# A nanobody against a Syntrophobacteraceae 8-oxo-dGTP diphosphatase

The starting design was a 118-residue nanobody that lay across several β-strands of its target, an 8-oxo-dGTP diphosphatase from Syntrophobacteraceae. All structures and outcomes described here were computational predictions, and none came from experiment.

Target sequence: MEDRDRAKQVTAAILLRGREVFIAQRPPGDRLAFRWEFPGGTVEEGETPEACLKREMEEEFGIQVQVLSFFARSLYRYDHGLIDLQAYRVRWTGGRLQPRVHAAVAWVPISRLDRYDLAPADRPFVQKLRCELDTKRK

Starting nanobody: QVQLVESGGGLVQAGGSLRLSCAASRSDVRLLLMGWYRQAPGKQRELVADIIISGNTIYADSVKGRFTIARDNAKNTAYLQMNSLKPEDTAVYYCNALLEGEGGEQLWGQGTQVTVSS

A model of the two together, with the target as the first chain:
Amino acid sequence: MEDRDRAKQVTAAILLRGREVFIAQRPPGDRLAFRWEFPGGTVEEGETPEACLKREMEEEFGIQVQVLSFFARSLYRYDHGLIDLQAYRVRWTGGRLQPRVHAAVAWVPISRLDRYDLAPADRPFVQKLRCELDTKRK
Amino acid sequence: QVQLVESGGGLVQAGGSLRLSCAASRSDVRLLLMGWYRQAPGKQRELVADIIISGNTIYADSVKGRFTIARDNAKNTAYLQMNSLKPEDTAVYYCNALLEGEGGEQLWGQGTQVTVSS
């Protein structure tokens, strides 16, 4: 396996409220500072993506979530390597939202996600969210 | 102008097995991801399984434990071993790949029919 093909496994939460989705703005000093993302984090050694996502949502926002199902995978080449971003549908089950690391958070109508400067790896999830919303209206 | 050539579909009885293959028409390109989607009549196309160039795999819940995806990076070929087939697996199966390069081009095969009779 070549070093350039080594992928960092990263999780993302698809947390819905009606027709809105939760996104968070990356902090200053970050490589992608102030870009928006579906929040999550890097999967640690020995950790499942589901356990990672539960841990990250509690650490970053103070909330407990239940992981419901796999949503989508986005494979993206950044200058620092290959990112395997795996998104899961989650449900908020407890805790009070207290953003601890992000510059901002937002509940955004899916139809308005194109107004946010999302990190490149996260952008494919917007299209899938829109397609799923349109299908349910039919 | 890379094409995906699919093979291995057909008719099989419930409980049987099939092996799908998908090969890129060129070996001098890099495919960051290869996988299969399926679409039954009147239903949305859904992910069945995929595998990235480093070997990490994802499976739909409905096929976990029954289907296995693998790839041969030297041949730009992916294989889907489908065991313990059920009538619910009946669909057109589409090979999908992500071509490395500017824009992240997605490639799709033309599809192969899999029919599982009860």

With each chain numbered sequentially, the site centred on target residues F70 to R77. In the binder's CDR2, D50, I52, N56 and I58 gathered around target R73, while L32 of CDR1 and L98 of CDR3 rested on target L75. Salt bridges joined binder R30 to target E2 and D5, and binder E100 to target R77. From the framework, L47 met target F70 and Q44 reached target T135.

## The loops over the central strand

The first mutant, carrying R30L and L32N in CDR1, scored far below the starting design. Leucine could not maintain the salt bridges of R30 to target E2 and D5, and asparagine put a polar amide where L32 had covered target L75. No reliable pose emerged, so either loss could have been responsible.

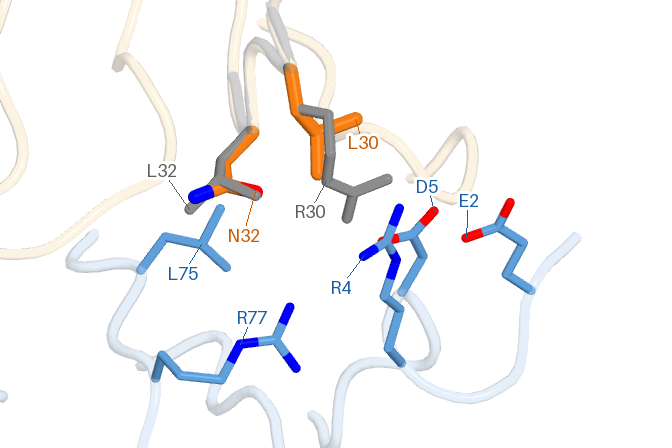
R30L and L32N overlaid on the parent pose, with old side chains gray, new ones orange, and target E2, R4, D5, L75 and R77 blue. Only one of the repeated predictions is pictured each time, with dashes for its possible hydrogen bonds; the discussion ignores those that don't recur across predictions.

Pairing I58Q in CDR2 with L99E in CDR3 gave a mutant predicted to bind much more weakly. I58 had lain against target F70, R73 and Q86, whereas L99 had made no consistent contact. The mutant could not be placed with confidence, perhaps because glutamine suited that patch less well, although the added charge at 99 may also have disturbed CDR3.

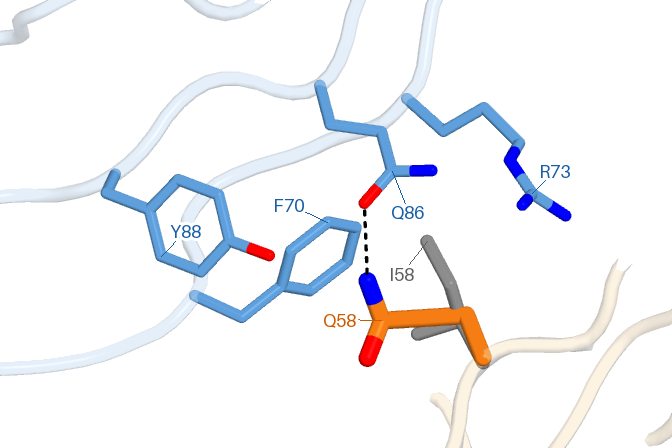
I58Q beside target F70, R73, Q86 and Y88.

The CDR2 mutations D50N and S54P also scored far below the parent. Asparagine removed the charge behind the salt bridge to target R73. S54 had only grazed target M1, D5 and A7, but proline restricts the backbone and may have reshaped the loop. The binding mode became uncertain.

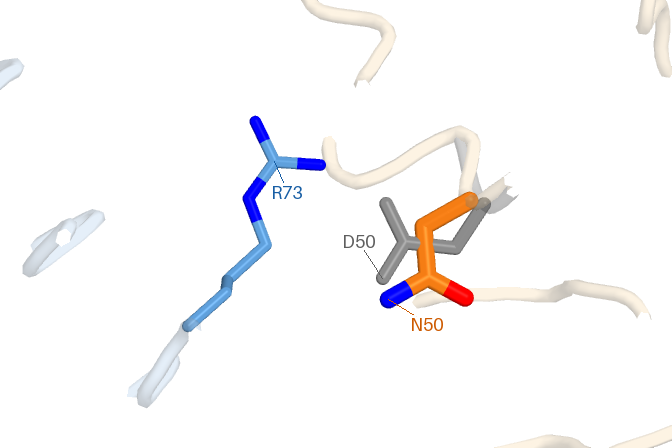
D50N superimposed on the parent pose, with target R73.

With L33F in CDR1 and L98Q in CDR3, the nanobody was predicted to bind more tightly. L33 had scarcely reached target R73 and L75, but the larger phenylalanine settled against R73. Q98 preserved the packing on target L75 and added a hydrogen bond to its backbone. Binder D50 now also pressed against target R73, and binder Q106 bonded to that arginine's backbone. These gains apparently outweighed the loss of R30's salt bridge to target E2, its packing on target R4, and Q44's hydrogen bond to target T135. This mutant became the parent.

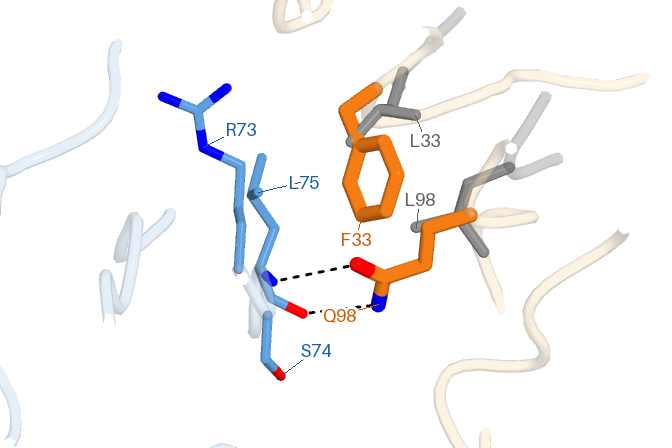
L33F and L98Q along target R73, S74 and L75.

## The amino-terminal edge and the face of the sheet

R30K in CDR1, combined with I51W in CDR2, scored far below the new parent. R30 had paired with target D5 while lying near the positive charges of target R4 and R77, and lysine retained its charge. I51 had only brushed target R73, so a bulky tryptophan may have upset the nanobody's own packing. There was no dependable pose in which to check this.

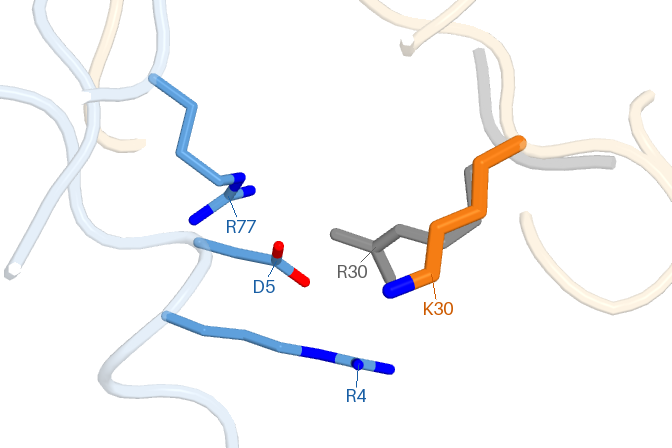
R30K overlaid on the parent pose near target R4, D5 and R77.

Weaker binding was predicted for the CDR2 pair I53F and I58N. F53 kept the contact with target D5 and extended to target L82, and framework Y37 gained a contact with target K128. However, N58 merely skimmed target F70 and R73, where isoleucine had fitted against both and Q86. The loss at 58 probably exceeded the gains elsewhere.

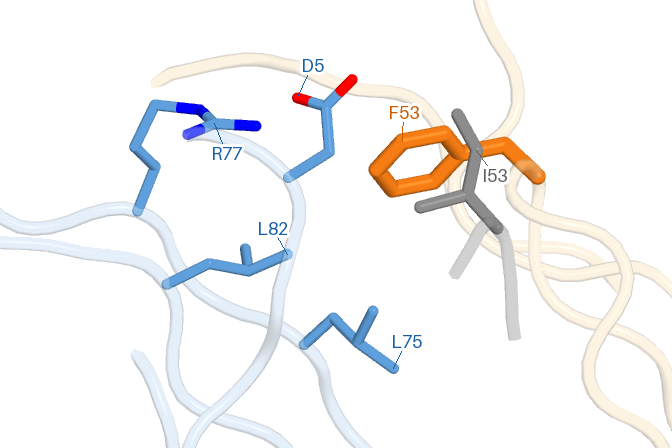
I53F among target D5, L75, R77 and L82.

A mutant with R30P and F33I in CDR1 scored below the parent. Proline gave up the salt bridge to target D5 and made no lasting contact. I33 touched target R73, S74 and L75, more of the strand than phenylalanine had, and binder Q44, N56 and E100 gained interactions. Yet D50's packing on target R73 and Q106's bond to its backbone disappeared, suggesting that the identity of the contacts mattered more than their spread.

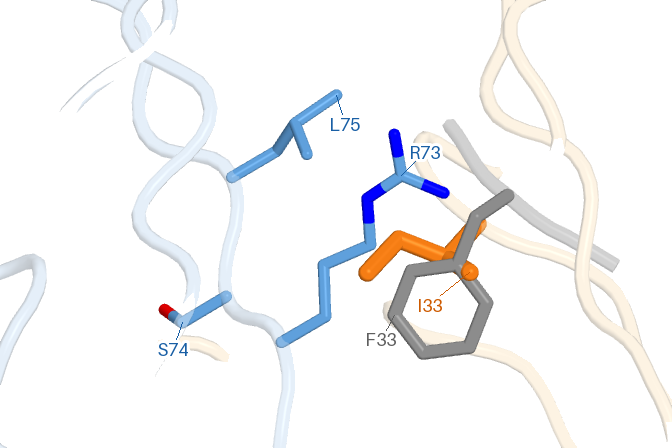
F33I against target R73, S74 and L75.

L32I and I58Y together were predicted to bind far more weakly. L32 had nestled against target L75 and L82, and I58 against target F70, R73 and Q86. Isoleucine branches closer to the backbone than leucine, and tyrosine adds a large ring, so poor shape matching at either site might explain why no convincing pose was found.

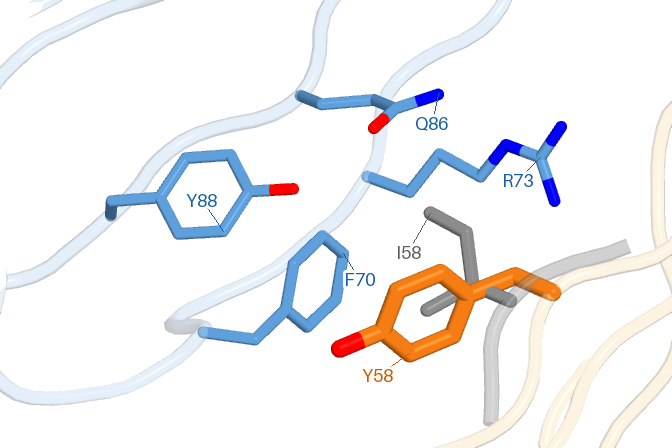
I58Y with target F70, R73, Q86 and Y88.

Introducing the acidic pair R30E and I51D left the design scoring far below its parent. Glutamate might have complemented target R4 and R77, but it would also repel target D5, the former partner of R30. Aspartate placed a charge at position 51, which had hardly contacted the target and probably faced the nanobody core. The complex had no well-defined arrangement.

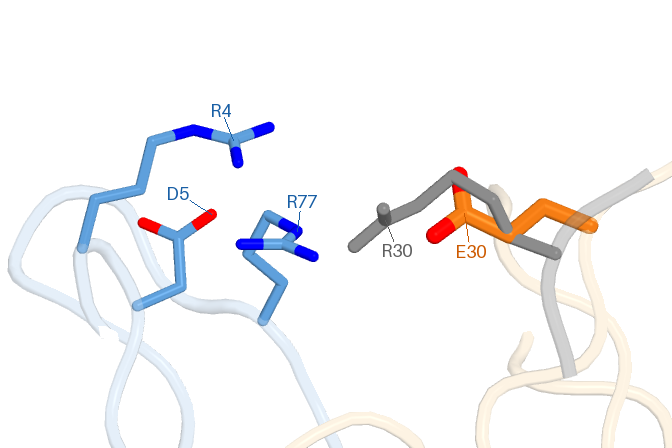
R30E near target R4, D5 and R77.

## The surface around target L75 and R77

The mutant bearing L32V and Q98F was predicted to bind much more weakly. Valine shortened the side chain that had reached target L75 and L82, while phenylalanine could not reproduce Q98's hydrogen bond to the L75 backbone. Both mutations thus threatened the hold on one target residue, though the resulting pose was too uncertain to interpret.

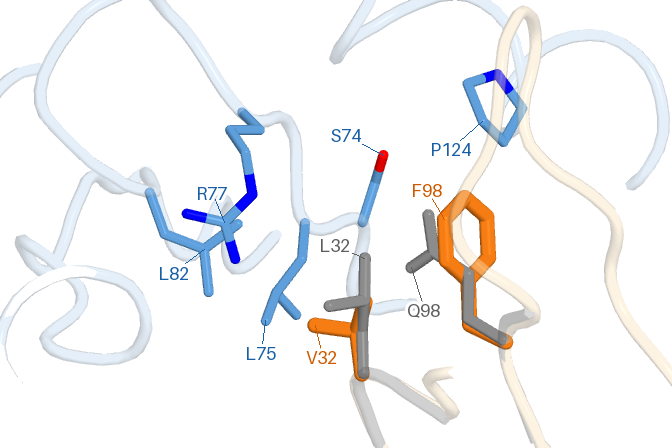
Q98F and L32V on the parent pose, with target S74, L75, R77, L82 and P124.

I53L in CDR2 with E100Y in CDR3 scored far below the parent. The first mutation modestly reshaped a side chain resting on target D5, and the second abolished the charge pairing with target R77. The lost salt bridge seemed the likelier cause, but no trustworthy structure was available to support that reading.

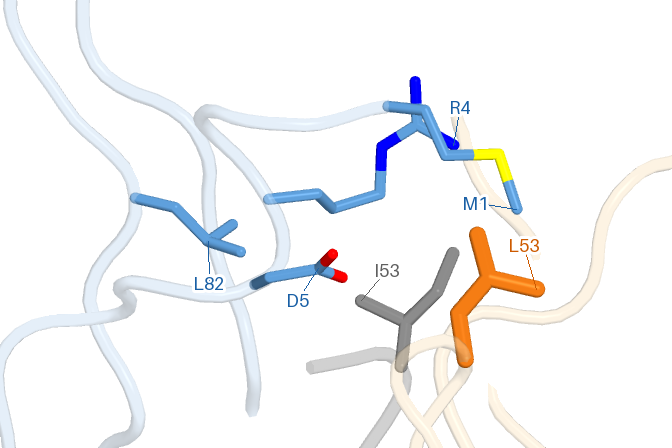
I53L beside target M1, R4, D5 and L82.

Much weaker binding was also predicted for Q98I and E100Q, both in CDR3. Isoleucine lacked the amide that had bonded to the backbone of target L75. Glutamine kept roughly the size of E100 without its charge attraction to target R77. With both polar interactions compromised, the nanobody found no settled position.

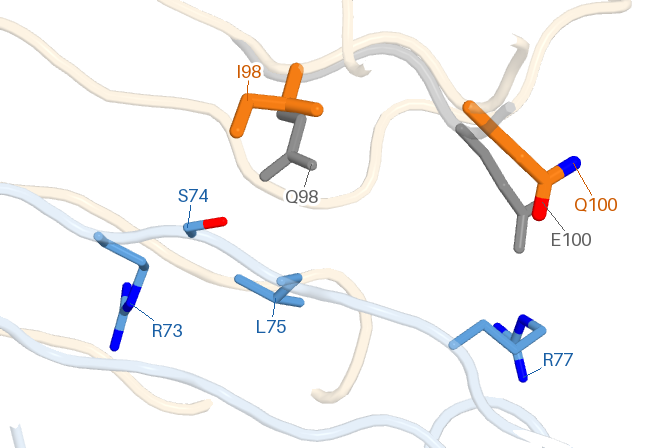
Q98I and E100Q superimposed on the parent pose, with target R73, S74, L75 and R77.

When R30D was combined with I52R in CDR2, the design scored far below the parent. I52 had lain on target R73 and L75, so arginine would bring extra length and a like charge next to R73. Aspartate at 30 would similarly oppose target D5. Repulsion was plausible at both sites, although the mutant could not be reliably positioned.

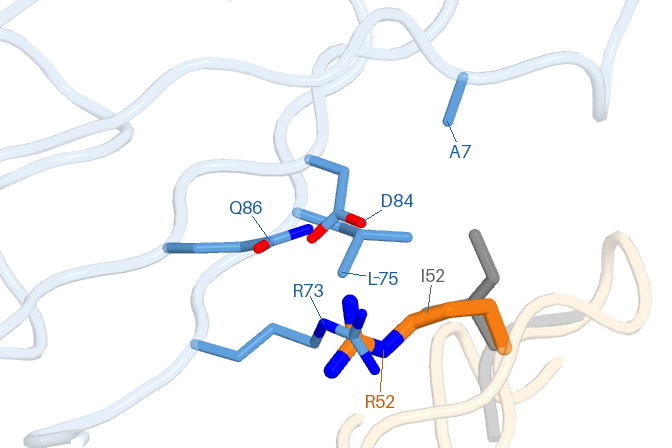
I52R overlaid on the parent pose among target A7, R73, L75, D84 and Q86.

The I51F and E100D mutant was predicted to bind far more weakly. Aspartate retained the charge that had paired with target R77 but, being one methylene shorter, may have fallen out of reach. Alternatively, phenylalanine may have crowded the base of CDR2, where I51 had made only glancing contact with target R73. No clear pose distinguished these possibilities.

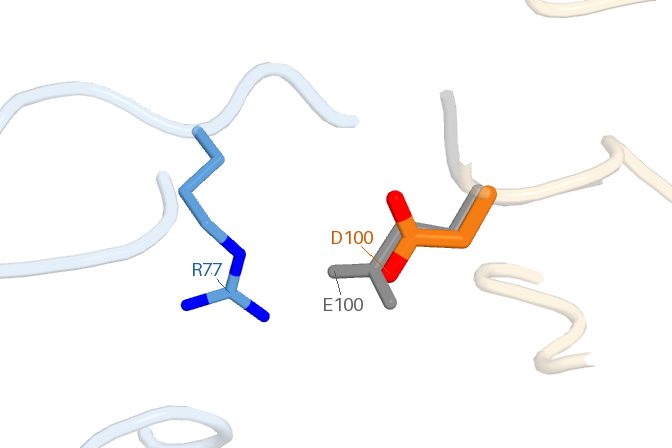
E100D placed on the parent pose, with target R77.

## The flanks of the central strand

I58R in CDR2, together with G101S in CDR3, scored above the parent. Isoleucine had packed against target F70, R73 and Q86. Arginine kept the F70 contact, lay against target Y88, and formed hydrogen bonds to both Q86 and Y88. Its aliphatic stem and polar tip appeared well matched to this mixed aromatic and polar patch. S101 lightly touched target Y76, where glycine had made no stable contact, so R58 was the likelier contributor, though it was not tested alone. Both mutations were carried forward.

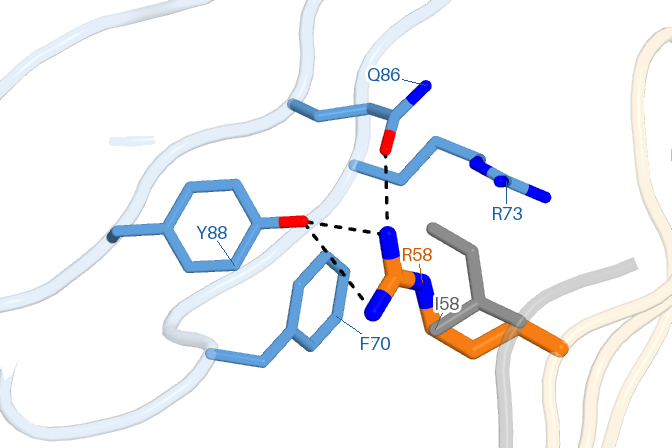
I58R among target F70, R73, Q86 and Y88.

Against this parent, R30W with I52Y was predicted to bind much more weakly. Tryptophan sacrificed the salt bridge to target D5, and tyrosine required more room than I52 had occupied over target R73 and L75. Crowding at the centre of the interface could account for the lack of a credible pose.

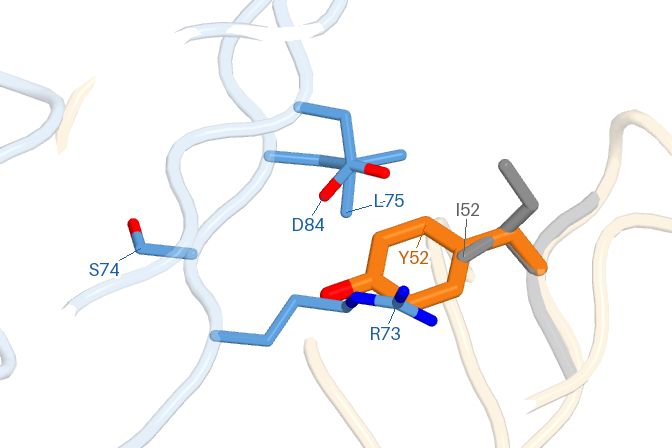
I52Y on the parent pose, with target R73, S74, L75 and D84.

The reversion F33L, accompanied by S101R, scored below the parent. Leucine only just reached target R73, and R101 lost serine's faint contact with target Y76. D50's packing on target R73 and Q106's bond to its backbone vanished, as they had in the mutant containing F33I. This recurrence suggested that the aromatic ring helped to organize the surrounding contacts.

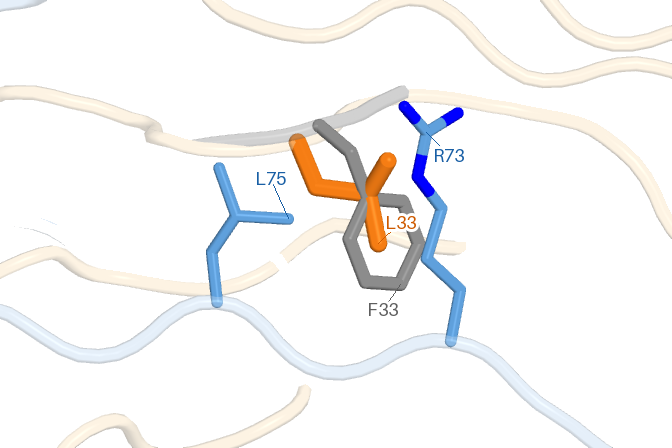
F33L beside target R73 and L75.

Combining R30K with E102L in CDR3 weakened the predicted binding. K30 lost the salt bridge to target D5 while remaining near the like charge of target R77. L102 made no persistent contact, whereas the backbone of E102 had hydrogen-bonded to target Y76. Binder R58 also gained packing on target R73 but lost its hydrogen bond to target Y88. Because this mutant retained a pose, the more severe result for R30K with I51W probably owed much to the tryptophan.

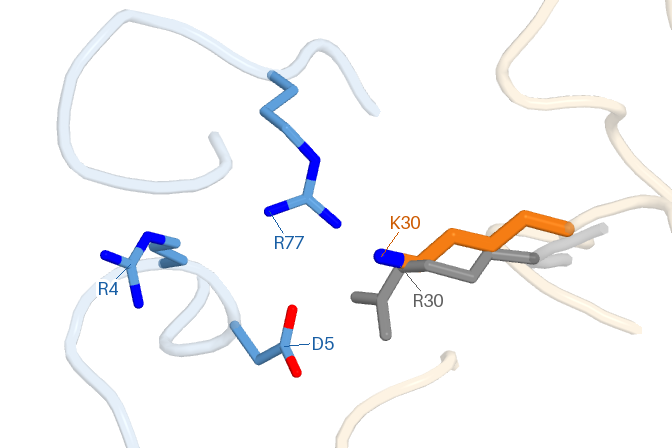
R30K with target R4, D5 and R77.

## The interface as a whole

The best design carried L33F, I58R, L98Q and G101S. It scored far above the starting nanobody, and its interface was predicted with moderate confidence.

Final nanobody: QVQLVESGGGLVQAGGSLRLSCAASRSDVRLLFMGWYRQAPGKQRELVADIIISGNTRYADSVKGRFTIARDNAKNTAYLQMNSLKPEDTAVYYCNAQLESEGGEQLWGQGTQVTVSS

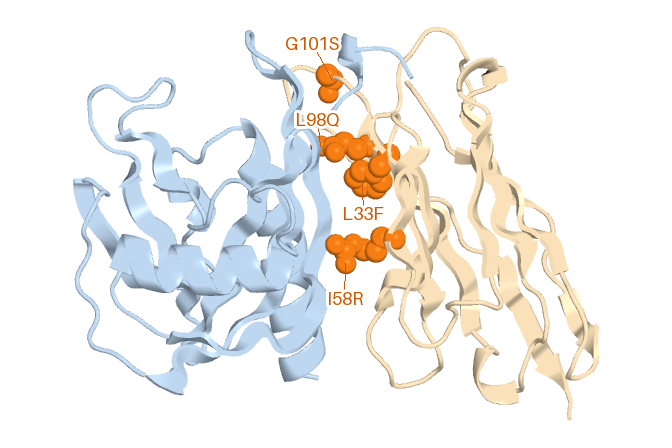
The final complex, with the target pale blue, the binder pale orange, and side chains that differ from the start as orange spheres.

Because mutations always came in pairs, the preferences of individual positions remained inferences. The predictions favored a binder that enclosed target R73 with an aromatic ring at 33, an acid at 50 and a compact hydrophobic side chain at 52. Around target L75, they favored leucine at 32 and glutamine at 98, which could both pack and bond to the strand's backbone. At binder position 58, arginine suited target F70, Q86 and Y88, with framework L47 also covering F70. Long charged side chains were preferred at the edges, with binder R30 meeting target D5 and binder E100 meeting target R77.

The predictions disfavored designs that shortened, neutralized or reversed those salt-bridging residues, reshaped L32, or replaced Q98 with a nonpolar side chain. They also argued against bulk or charge at binder positions 51 and 52, and against glutamine, asparagine or tyrosine at 58. Overall, they favored keeping close packing on the target's sheet while adding hydrogen bonds to its exposed backbone and polar side chains.